Fitting a minibinder to an LprI domain protein

The surface this binder covers is part helix, part loop, with a little strand. It offers exposed methionines, leucines and aromatic rings, an aspartate, and backbone groups available for hydrogen bonding. It belongs to the target, a lysozyme inhibitor LprI N-terminal domain-containing protein from Pseudomonadota.

Target sequence: MKKILLAAFLLLPLNAVAEHMDVIEFKMLEGCSMDKYMAIVEDFNEWGEDYGYAAKIAFPLQSNNLTSYYWLGMSANAAAFGKAWDAWRDALGNADSAAAKLSARFAECSENLGRRSYDVF

Starting binder, 91 residues: MSLKLYAILATRVIVMGEQGPGDPMLVRHVRKHAREIVGYYKKSKNPREIRLFRPPAKELDRLLKEGAEVSELGAVAEKAKDIAFAELAKQ

Predicted complex (target, then binder):
């Protein structure tokens, strides 16, 4: 009885669906600094909180390119990413929106170099 | 965020300085990161951060003005990195 209950508990999956990682490679523009960029990321994460999308920034330590930076956007799964993406694009249609103002602040500070997606287990 | 910024900047000064003393682009980035540590220190309003980071920030500022090698900047950045990680571990 005890062994069966313990075994059943241990067999329950914790993560049945891969997380979605949205990766943007970028460089900082000359007039930008790390603290300025990270302040924009903090404001973006306040926006993204309602859509289940959170960004972290990866600063390379071991890399064949030490001057690029990486935006790591996490969503619970691909469908959640799609909803966050649609919300962002819809908000950008209004120049006075928080999203449009954030987008302008990012554009003043960085240049996107590429984008890619990953399943994360 | 302030402790993480010191940690990130200091670590990159160290690792890029080790990899890039002969690469002008990496040298420029190392010097920029060192200047950002100094600038972040100068605008801090937090008394604890000012006390903790004054020695490495003052030394980096002097070395930058003297045109010091990136290895010397890295050696001072080790002090800032150690301070930042020790403080982060308390949180």
């Amino acid at each position: 009885m005890k062994k069966i209950l313990l075994a059943a508990f241990l067999l329950l999956p914790l993560n049945a669906v891969a997380e979605h990682m949205d990766v943007i490679e970028f460089k900082m523009l000359e007039g930008c600094s790390m603290d300025k960029y990270m302040a924009i990321v903090e404001d973006f994460n306040e926006w993204g909180e309602d859509y289940g999308y959170a960004a972290k920034i990866a600063f390379p330590l071991q890399s064949n390119n030490l001057t690029s930076y990486y935006w790591l956007g996490m969503s619970a799964n691909a469908a959640a990413f799609g909803k966050a993406w649609d919300a962002w694009r819809d908000a950008l249609g209004n120049a006075d929106s928080a999203a449009a103002k954030l987008s302008a602040r990012f554009a003043e500070c960085s240049e996107n170099l590429g984008r890619r997606s990953y399943d994360v287990f | 965020m302030s402790l993480k910024l010191y940690a990130i900047l200091a670590t990159r000064v160290i690792v890029m300085g080790e990899q890039g003393p002969g690469d002008p682009m990496l040298v420029r980035h190392v010097r920029k990161h060192a200047r950002e540590i100094v600038g972040y220190y100068k605008k801090s309003k937090n008394p604890r951060e000012i006390r903790l980071f004054r020695p490495p920030a003052k030394e980096l500022d002097r070395l930058l003005k003297e045109g010091a090698e990136v290895s010397e900047l890295g050696a001072v950045a080790e002090k800032a990195k150690d301070i930042a990680f020790a403080e982060l571990a308390k949180q």

All structures and outcomes here are computed, not measured.

The binder's first helix runs from target Met34, Asp35 and Met38 to the loop bearing Phe59, Leu61 and Leu66. Its second helix meets target Thr67 and the stretch from Cys32 to Asp35. Each step makes one or more substitutions in the template, the best design so far.

Step 1. What does R12A/V15Y/K43H do to the starting design?

Prediction: It scores far below the start, with no reliable bound arrangement. In the first helix, Arg12 hydrogen bonds to the backbone of target Pro60 and Leu66, and Val15 rests against target Leu61. In the second, Lys43 forms a salt bridge with target Asp35. Alanine cannot make the arginine's bonds, a plausible cause, though any of the three changes may contribute.

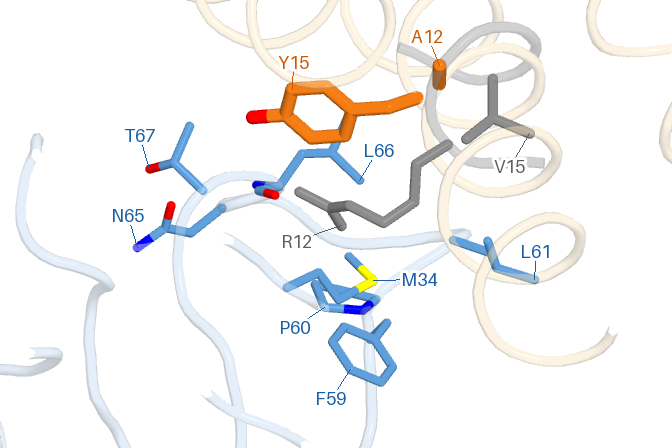
R12A/V15Y laid onto the template's pose near target Pro60, Leu61 and Leu66, with old side chains gray, new ones orange and target residues blue. In every panel, a dashed line is a polar contact in that particular model; the description keeps to bonds found in a majority of the models.

Step 2. How does M1K/T11Q/M16V, at the N terminus and in the first helix, fare?

Prediction: This also scores far below the template and cannot be placed with confidence. The original Met1 lies against target Met38 and Glu42, Thr11 against target Leu61, and Met16 against target Leu66. Packing is altered along the whole helix, so the effects cannot be separated.

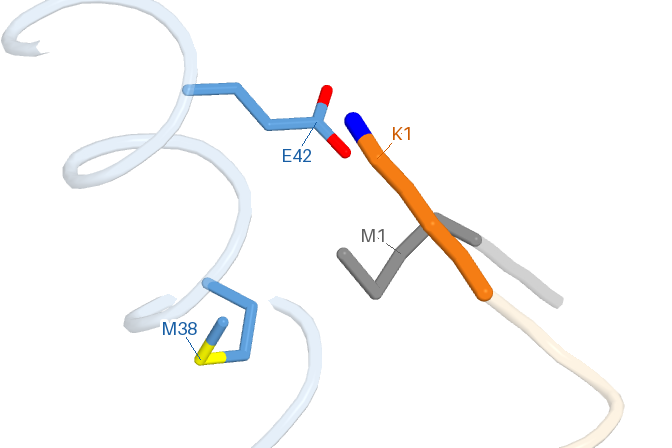
M1K, overlaid on the template's pose, beside target Met38 and Glu42.

Step 3. What about M25E, in the second helix?

Prediction: It scores above the template and is carried forward. Both side chains only graze target Thr67, and binder Gln19 loses its packing with target Leu66, so the contacts do not explain the gain. Glutamate may simply suit an exposed edge better than methionine.

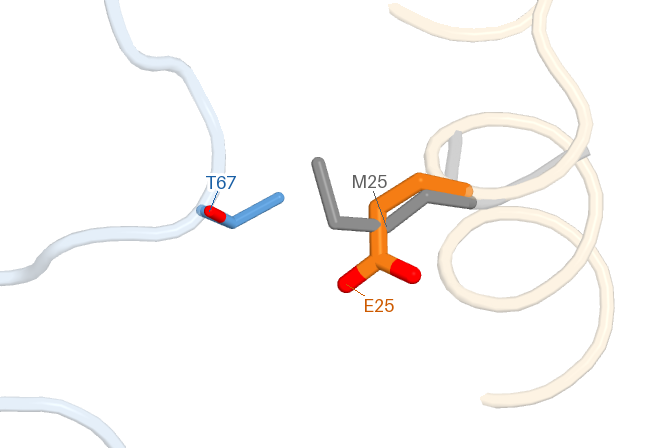
M25E next to target Thr67.

Step 4. What happens with R12F alone?

Prediction: The variant scores far below the template, and its placement is uncertain. Phenylalanine could in principle lean on target Tyr69 as arginine does, but its ring cannot donate hydrogen bonds to the backbone of target Pro60 and Leu66. This suggests that the position needs polar reach as well as bulk.

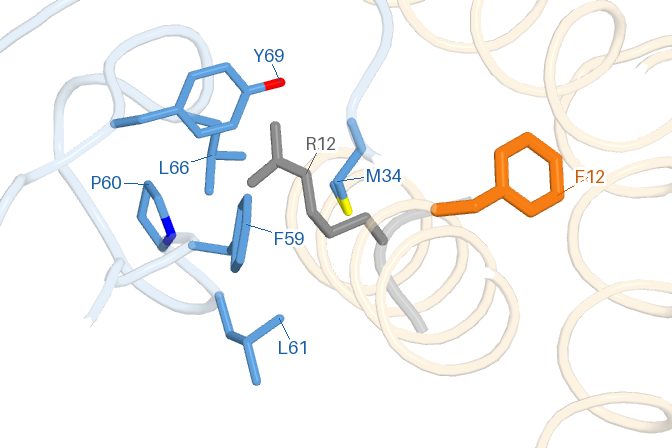
R12F, overlaid on the template's pose, among target Pro60, Leu66 and Tyr69.

Step 5. Where does I8L/M16Y/K32R, spanning both helices, land?

Prediction: It scores far below the template, without a dependable complex. In the template, Ile8 fits against target Met34 and Phe59, Met16 touches target Leu66, and Lys32 bonds to the backbone of target Cys32. Altered branching at 8 or a rigid ring at 16 could spoil the fit, but no substitution is isolated.

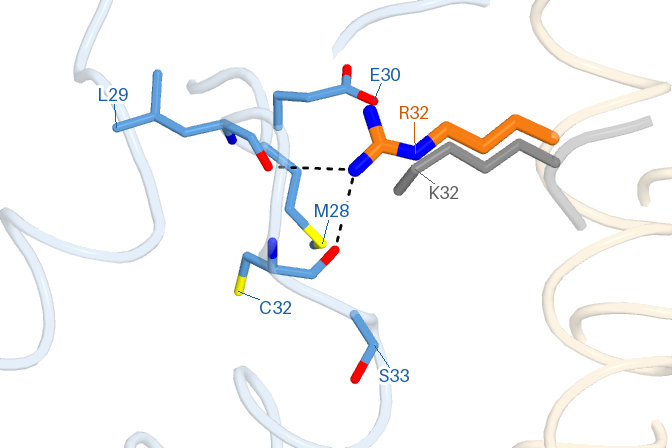
K32R near target Glu30, Cys32 and Ser33.

Step 6. What follows from I8T/L9R/H29E?

Prediction: The design scores far below the template and yields no trustworthy pose. Binder Ile8 and Leu9 both cover target Met34, while His29 meets target Thr67. Polar and charged groups are probably poor partners for that methionine, although the new glutamate may also matter.

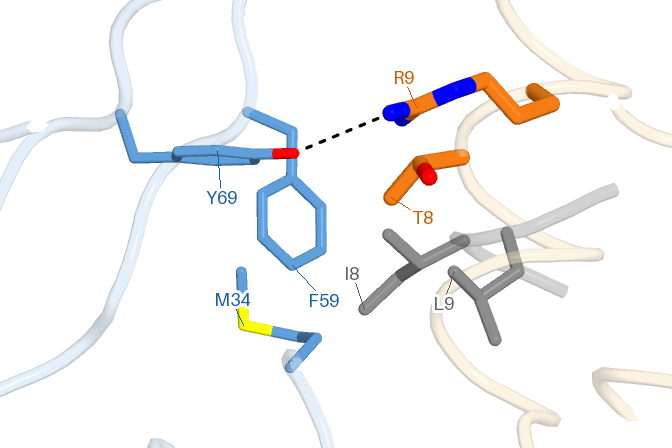
I8T/L9R with target Met34, Phe59 and Tyr69.

Step 7. How does Y40L, late in the second helix, compare?

Prediction: Leucine scores above tyrosine, and Y40L joins M25E in the template. Each sits against target Asp35, so no new partner accounts for the result. The smaller side chain may fit more easily beside the salt bridge between that aspartate and binder Lys43.

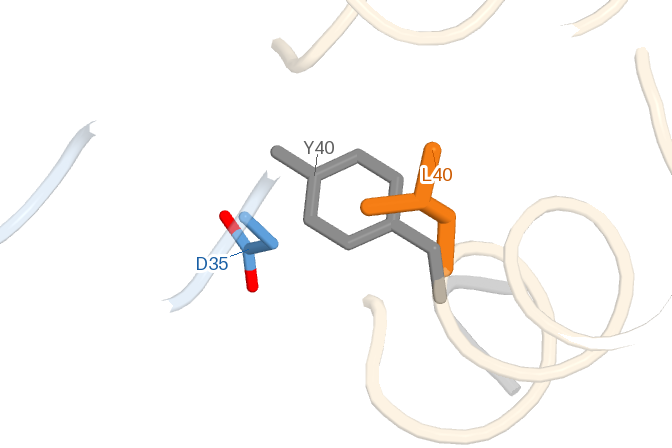
Y40L beside target Asp35.

Step 8. What is the effect of L5R/L26V/L40F, across both helices?

Prediction: It scores below the template. Arg5 keeps leucine's contact with target Met34 and Met38 and forms salt bridges with target Asp35 and Glu42. Val26 settles against target Leu66, and binder Met1 and Gln19 gain hydrogen bonds. However, Phe40 has no stable partner, Lys43 loses its salt bridge, and Thr11 leaves target Leu61. The new contacts apparently fail to repay those displaced.

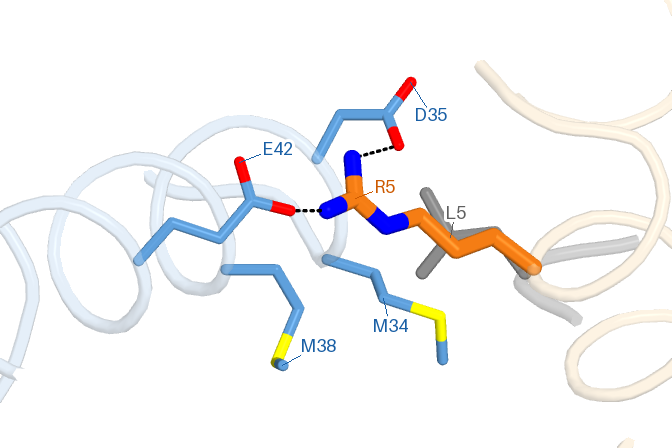
L5R with target Met34, Asp35, Met38 and Glu42.

Step 9. And L26F by itself?

Prediction: It scores below the template. Leucine only brushes target Leu66 and Thr67, whereas phenylalanine presses against both. Added contact does not explain a decline, though the ring may crowd this loop.

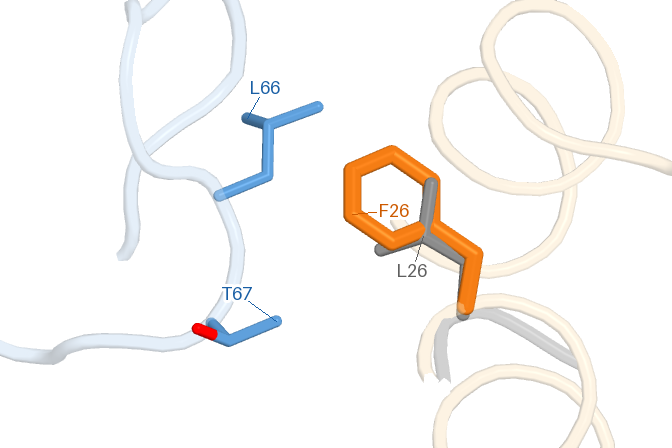
L26F beside target Leu66 and Thr67.

Step 10. What comes of H29L/H33N/L52I, in the second and third helices?

Prediction: Together they score below the template. Leu29 keeps histidine's contact with target Thr67. His33 skims target Met34 and Tyr69, Asn33 skims only the methionine, and position 52 has no lasting contact either way. These small differences reveal no clear cause.

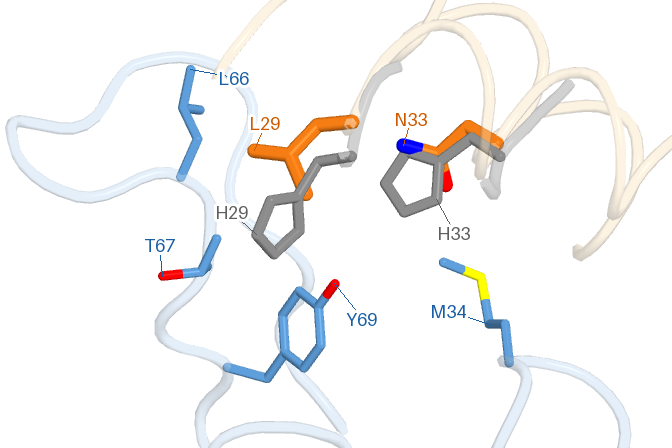
H29L/H33N near target Met34, Thr67 and Tyr69.

Step 11. What does Q19K do at the end of the first helix?

Prediction: It scores level with the template, which is retained. Glutamine here lies just within reach of target Leu61 and Leu66, while lysine rests more fully on Leu66. That extra contact seems to count for little.

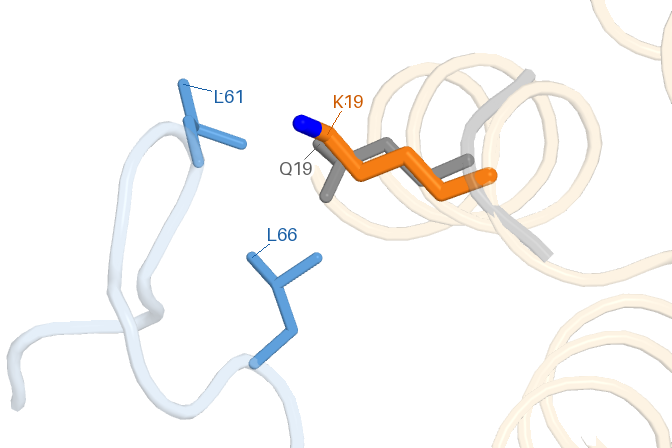
Q19K with target Leu61 and Leu66.

Step 12. How does M16H, a turn earlier, fare?

Prediction: Histidine scores far below methionine. It keeps contact with target Leu66, adds Leu61, and hydrogen bonds to the backbone of target Pro60 and Leu61. Binder Leu26 also gains contact with target Leu66, but Arg12 comes away from target Tyr69. One reading is that histidine competes for the loop backbone and disturbs the arginine.

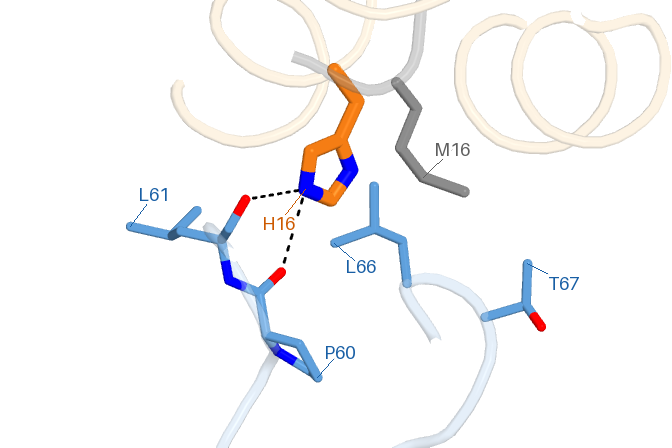
M16H among target Pro60, Leu61 and Leu66.

Step 13. What about E36S, in the second helix?

Prediction: It scores far below the template, with no convincing bound model. Glu36 lies along target Ser33 and accepts a hydrogen bond from the backbone of target Met34. Acidic side chains suit the exposed amides at the start of a helix, and serine is probably too short to reach.

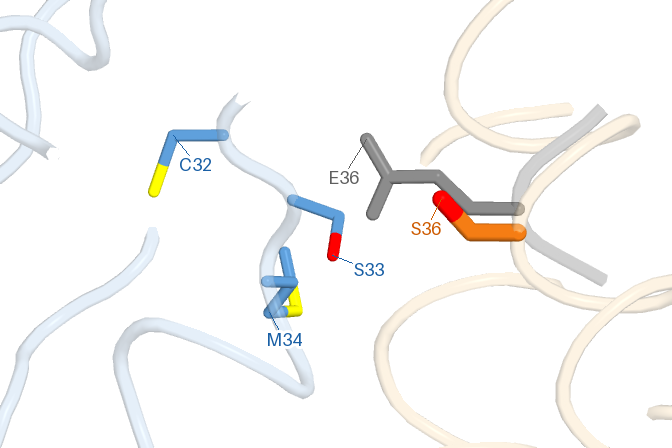
E36S near target Cys32, Ser33 and Met34.

Step 14. Where does K43N, farther along that helix, land?

Prediction: It scores about the same as the template and is not adopted. The salt bridge with target Asp35 disappears, and asparagine finds no regular partner. The charge pair therefore seems dispensable, perhaps because water competes for it.

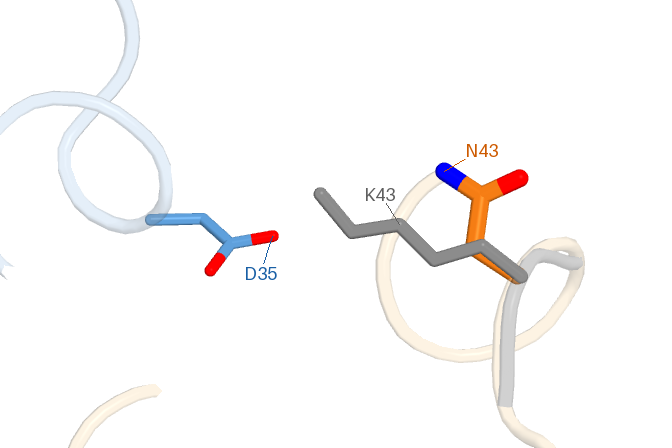
K43N with target Asp35.

Step 15. What results from I8V/Q19R/H29L?

Prediction: The variant scores on a par with the template, which stays. Val8 preserves contact with target Met34 and Phe59, as Leu29 does with target Thr67. Arg19 goes beyond glutamine's light touch, bonding to the backbone of target Ser63 and leaning on Leu66. Valine shares isoleucine's nonpolar, beta-branched shape, which may be why it is tolerated.

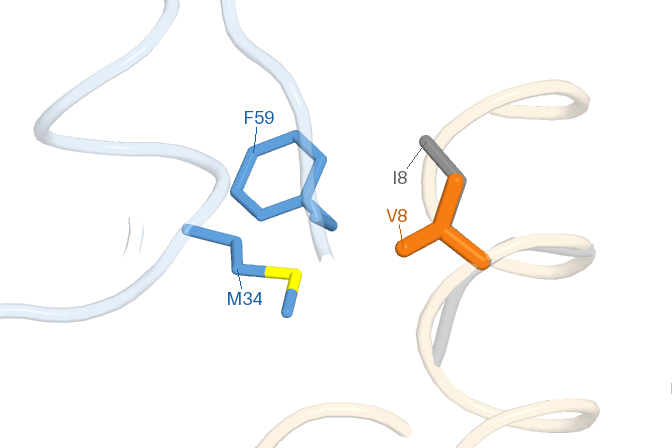
I8V beside target Met34 and Phe59.

Step 16. How does I8H/H33E/L40H compare?

Prediction: It scores far below the template, and no clear pose emerges. Histidines replace nonpolar side chains facing target Met34, Phe59 and Asp35, while glutamate brings charge near target Met34 and Tyr69. As in step 6, polarity around the methionine is a likely problem, but the cause is not isolated.

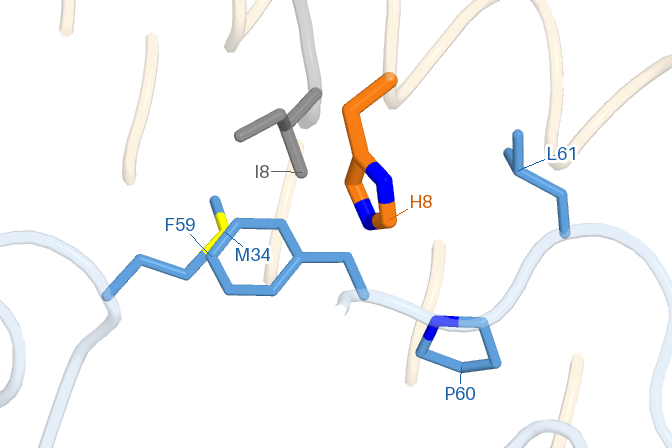
I8H near target Met34, Phe59 and Leu61.

Step 17. What happens with M16V/H29L/K32N?

Prediction: This combination scores above the template and replaces it. Val16 and Leu29 maintain the contacts with target Leu66 and Thr67, while Asn32 gives up lysine's bond to the backbone of target Cys32. Binder Gln19 now bonds to the backbone of target Leu61, and both it and Leu26 rest on target Leu66. The loop may be seated more snugly, though the credit belongs to the set. The result also suggests that M16V alone does not account for step 2.

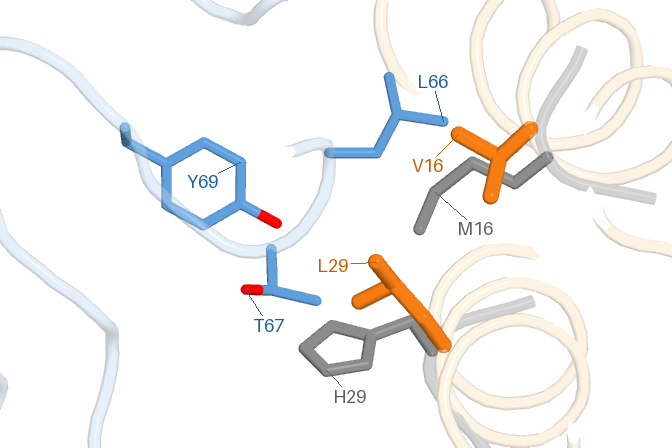
M16V/H29L with target Leu66, Thr67 and Tyr69.

Step 18. What does L29V/E36Q/L40K do in the second helix?

Prediction: It scores below the template. Val29 scarcely reaches target Thr67, while Gln36 keeps glutamate's contacts with target Ser33 and Met34 but lacks its charge. Lys40 takes over the salt bridge to target Asp35 from Lys43, and His33 gains contact with target Met34. Thinner packing at 29 or a neutral acceptor at 36 could each contribute, as could losing leucine at 40.

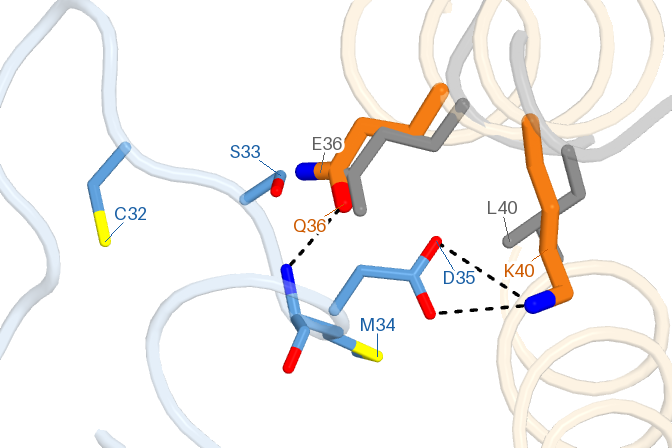
E36Q/L40K near target Ser33, Met34 and Asp35.

Step 19. How does Q19R/P21E/V30I, around the loop joining the two helices, fare?

Prediction: It scores below the template. Arg19 trades glutamine's contacts with target Leu61 and Leu66 for a bond to the backbone of target Ser63. Positions 21 and 30 make no lasting target contact before or after. The trade may be unfavorable, or the other substitutions may affect the binder's own shape.

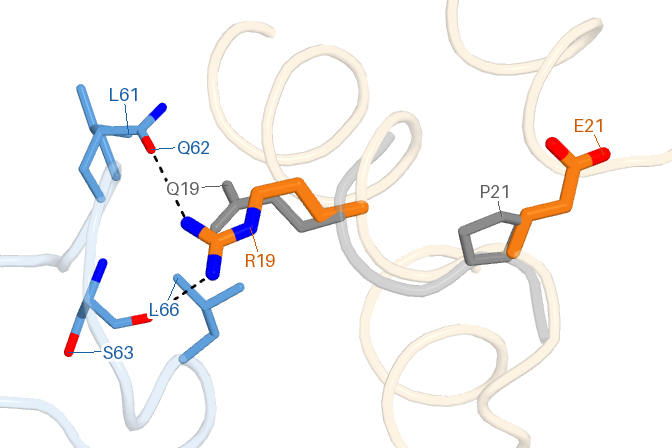
Q19R/P21E with target Leu61, Ser63 and Leu66.

The best design is the template from step 17. It carries M16V/M25E/H29L/K32N/Y40L, scores far above the start, and has a confidently predicted interface.

Final sequence: MSLKLYAILATRVIVVGEQGPGDPELVRLVRNHAREIVGLYKKSKNPREIRLFRPPAKELDRLLKEGAEVSELGAVAEKAKDIAFAELAKQ

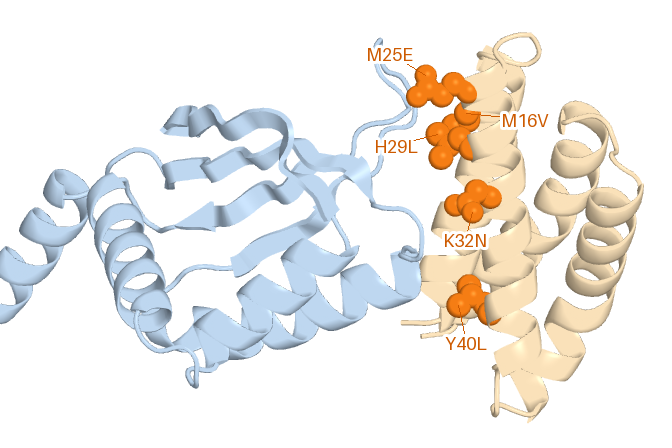
The whole final complex, with the target pale blue, the binder pale orange and side chains that differ from the start as orange spheres.

The predictions favor a binder that grips this target's backbone with long polar side chains: Arg12 at target Pro60 and Leu66, and Glu36 at target Met34. A single substitution at either position is enough to lose the modelled pose. Around them, the favored design covers target Met34 and Phe59 with nonpolar Leu5, Ile8 and Leu9, and target Leu61 with Thr11 and Val15, although these positions are varied only in combinations. Valine also appears acceptable at 8.

Near target Leu66 and Thr67, the predictions favor modest aliphatic side chains at binder positions 16, 26 and 29, with Gln19 and Glu25 at the edge. Leucine is preferred at 40, beside target Asp35, while the lysines at 32 and 43 appear optional. The predictions argue against histidine at 16, phenylalanine at 26 and, less certainly, polar residues at 8 and 9. They also caution against adding contacts at the expense of those already in place.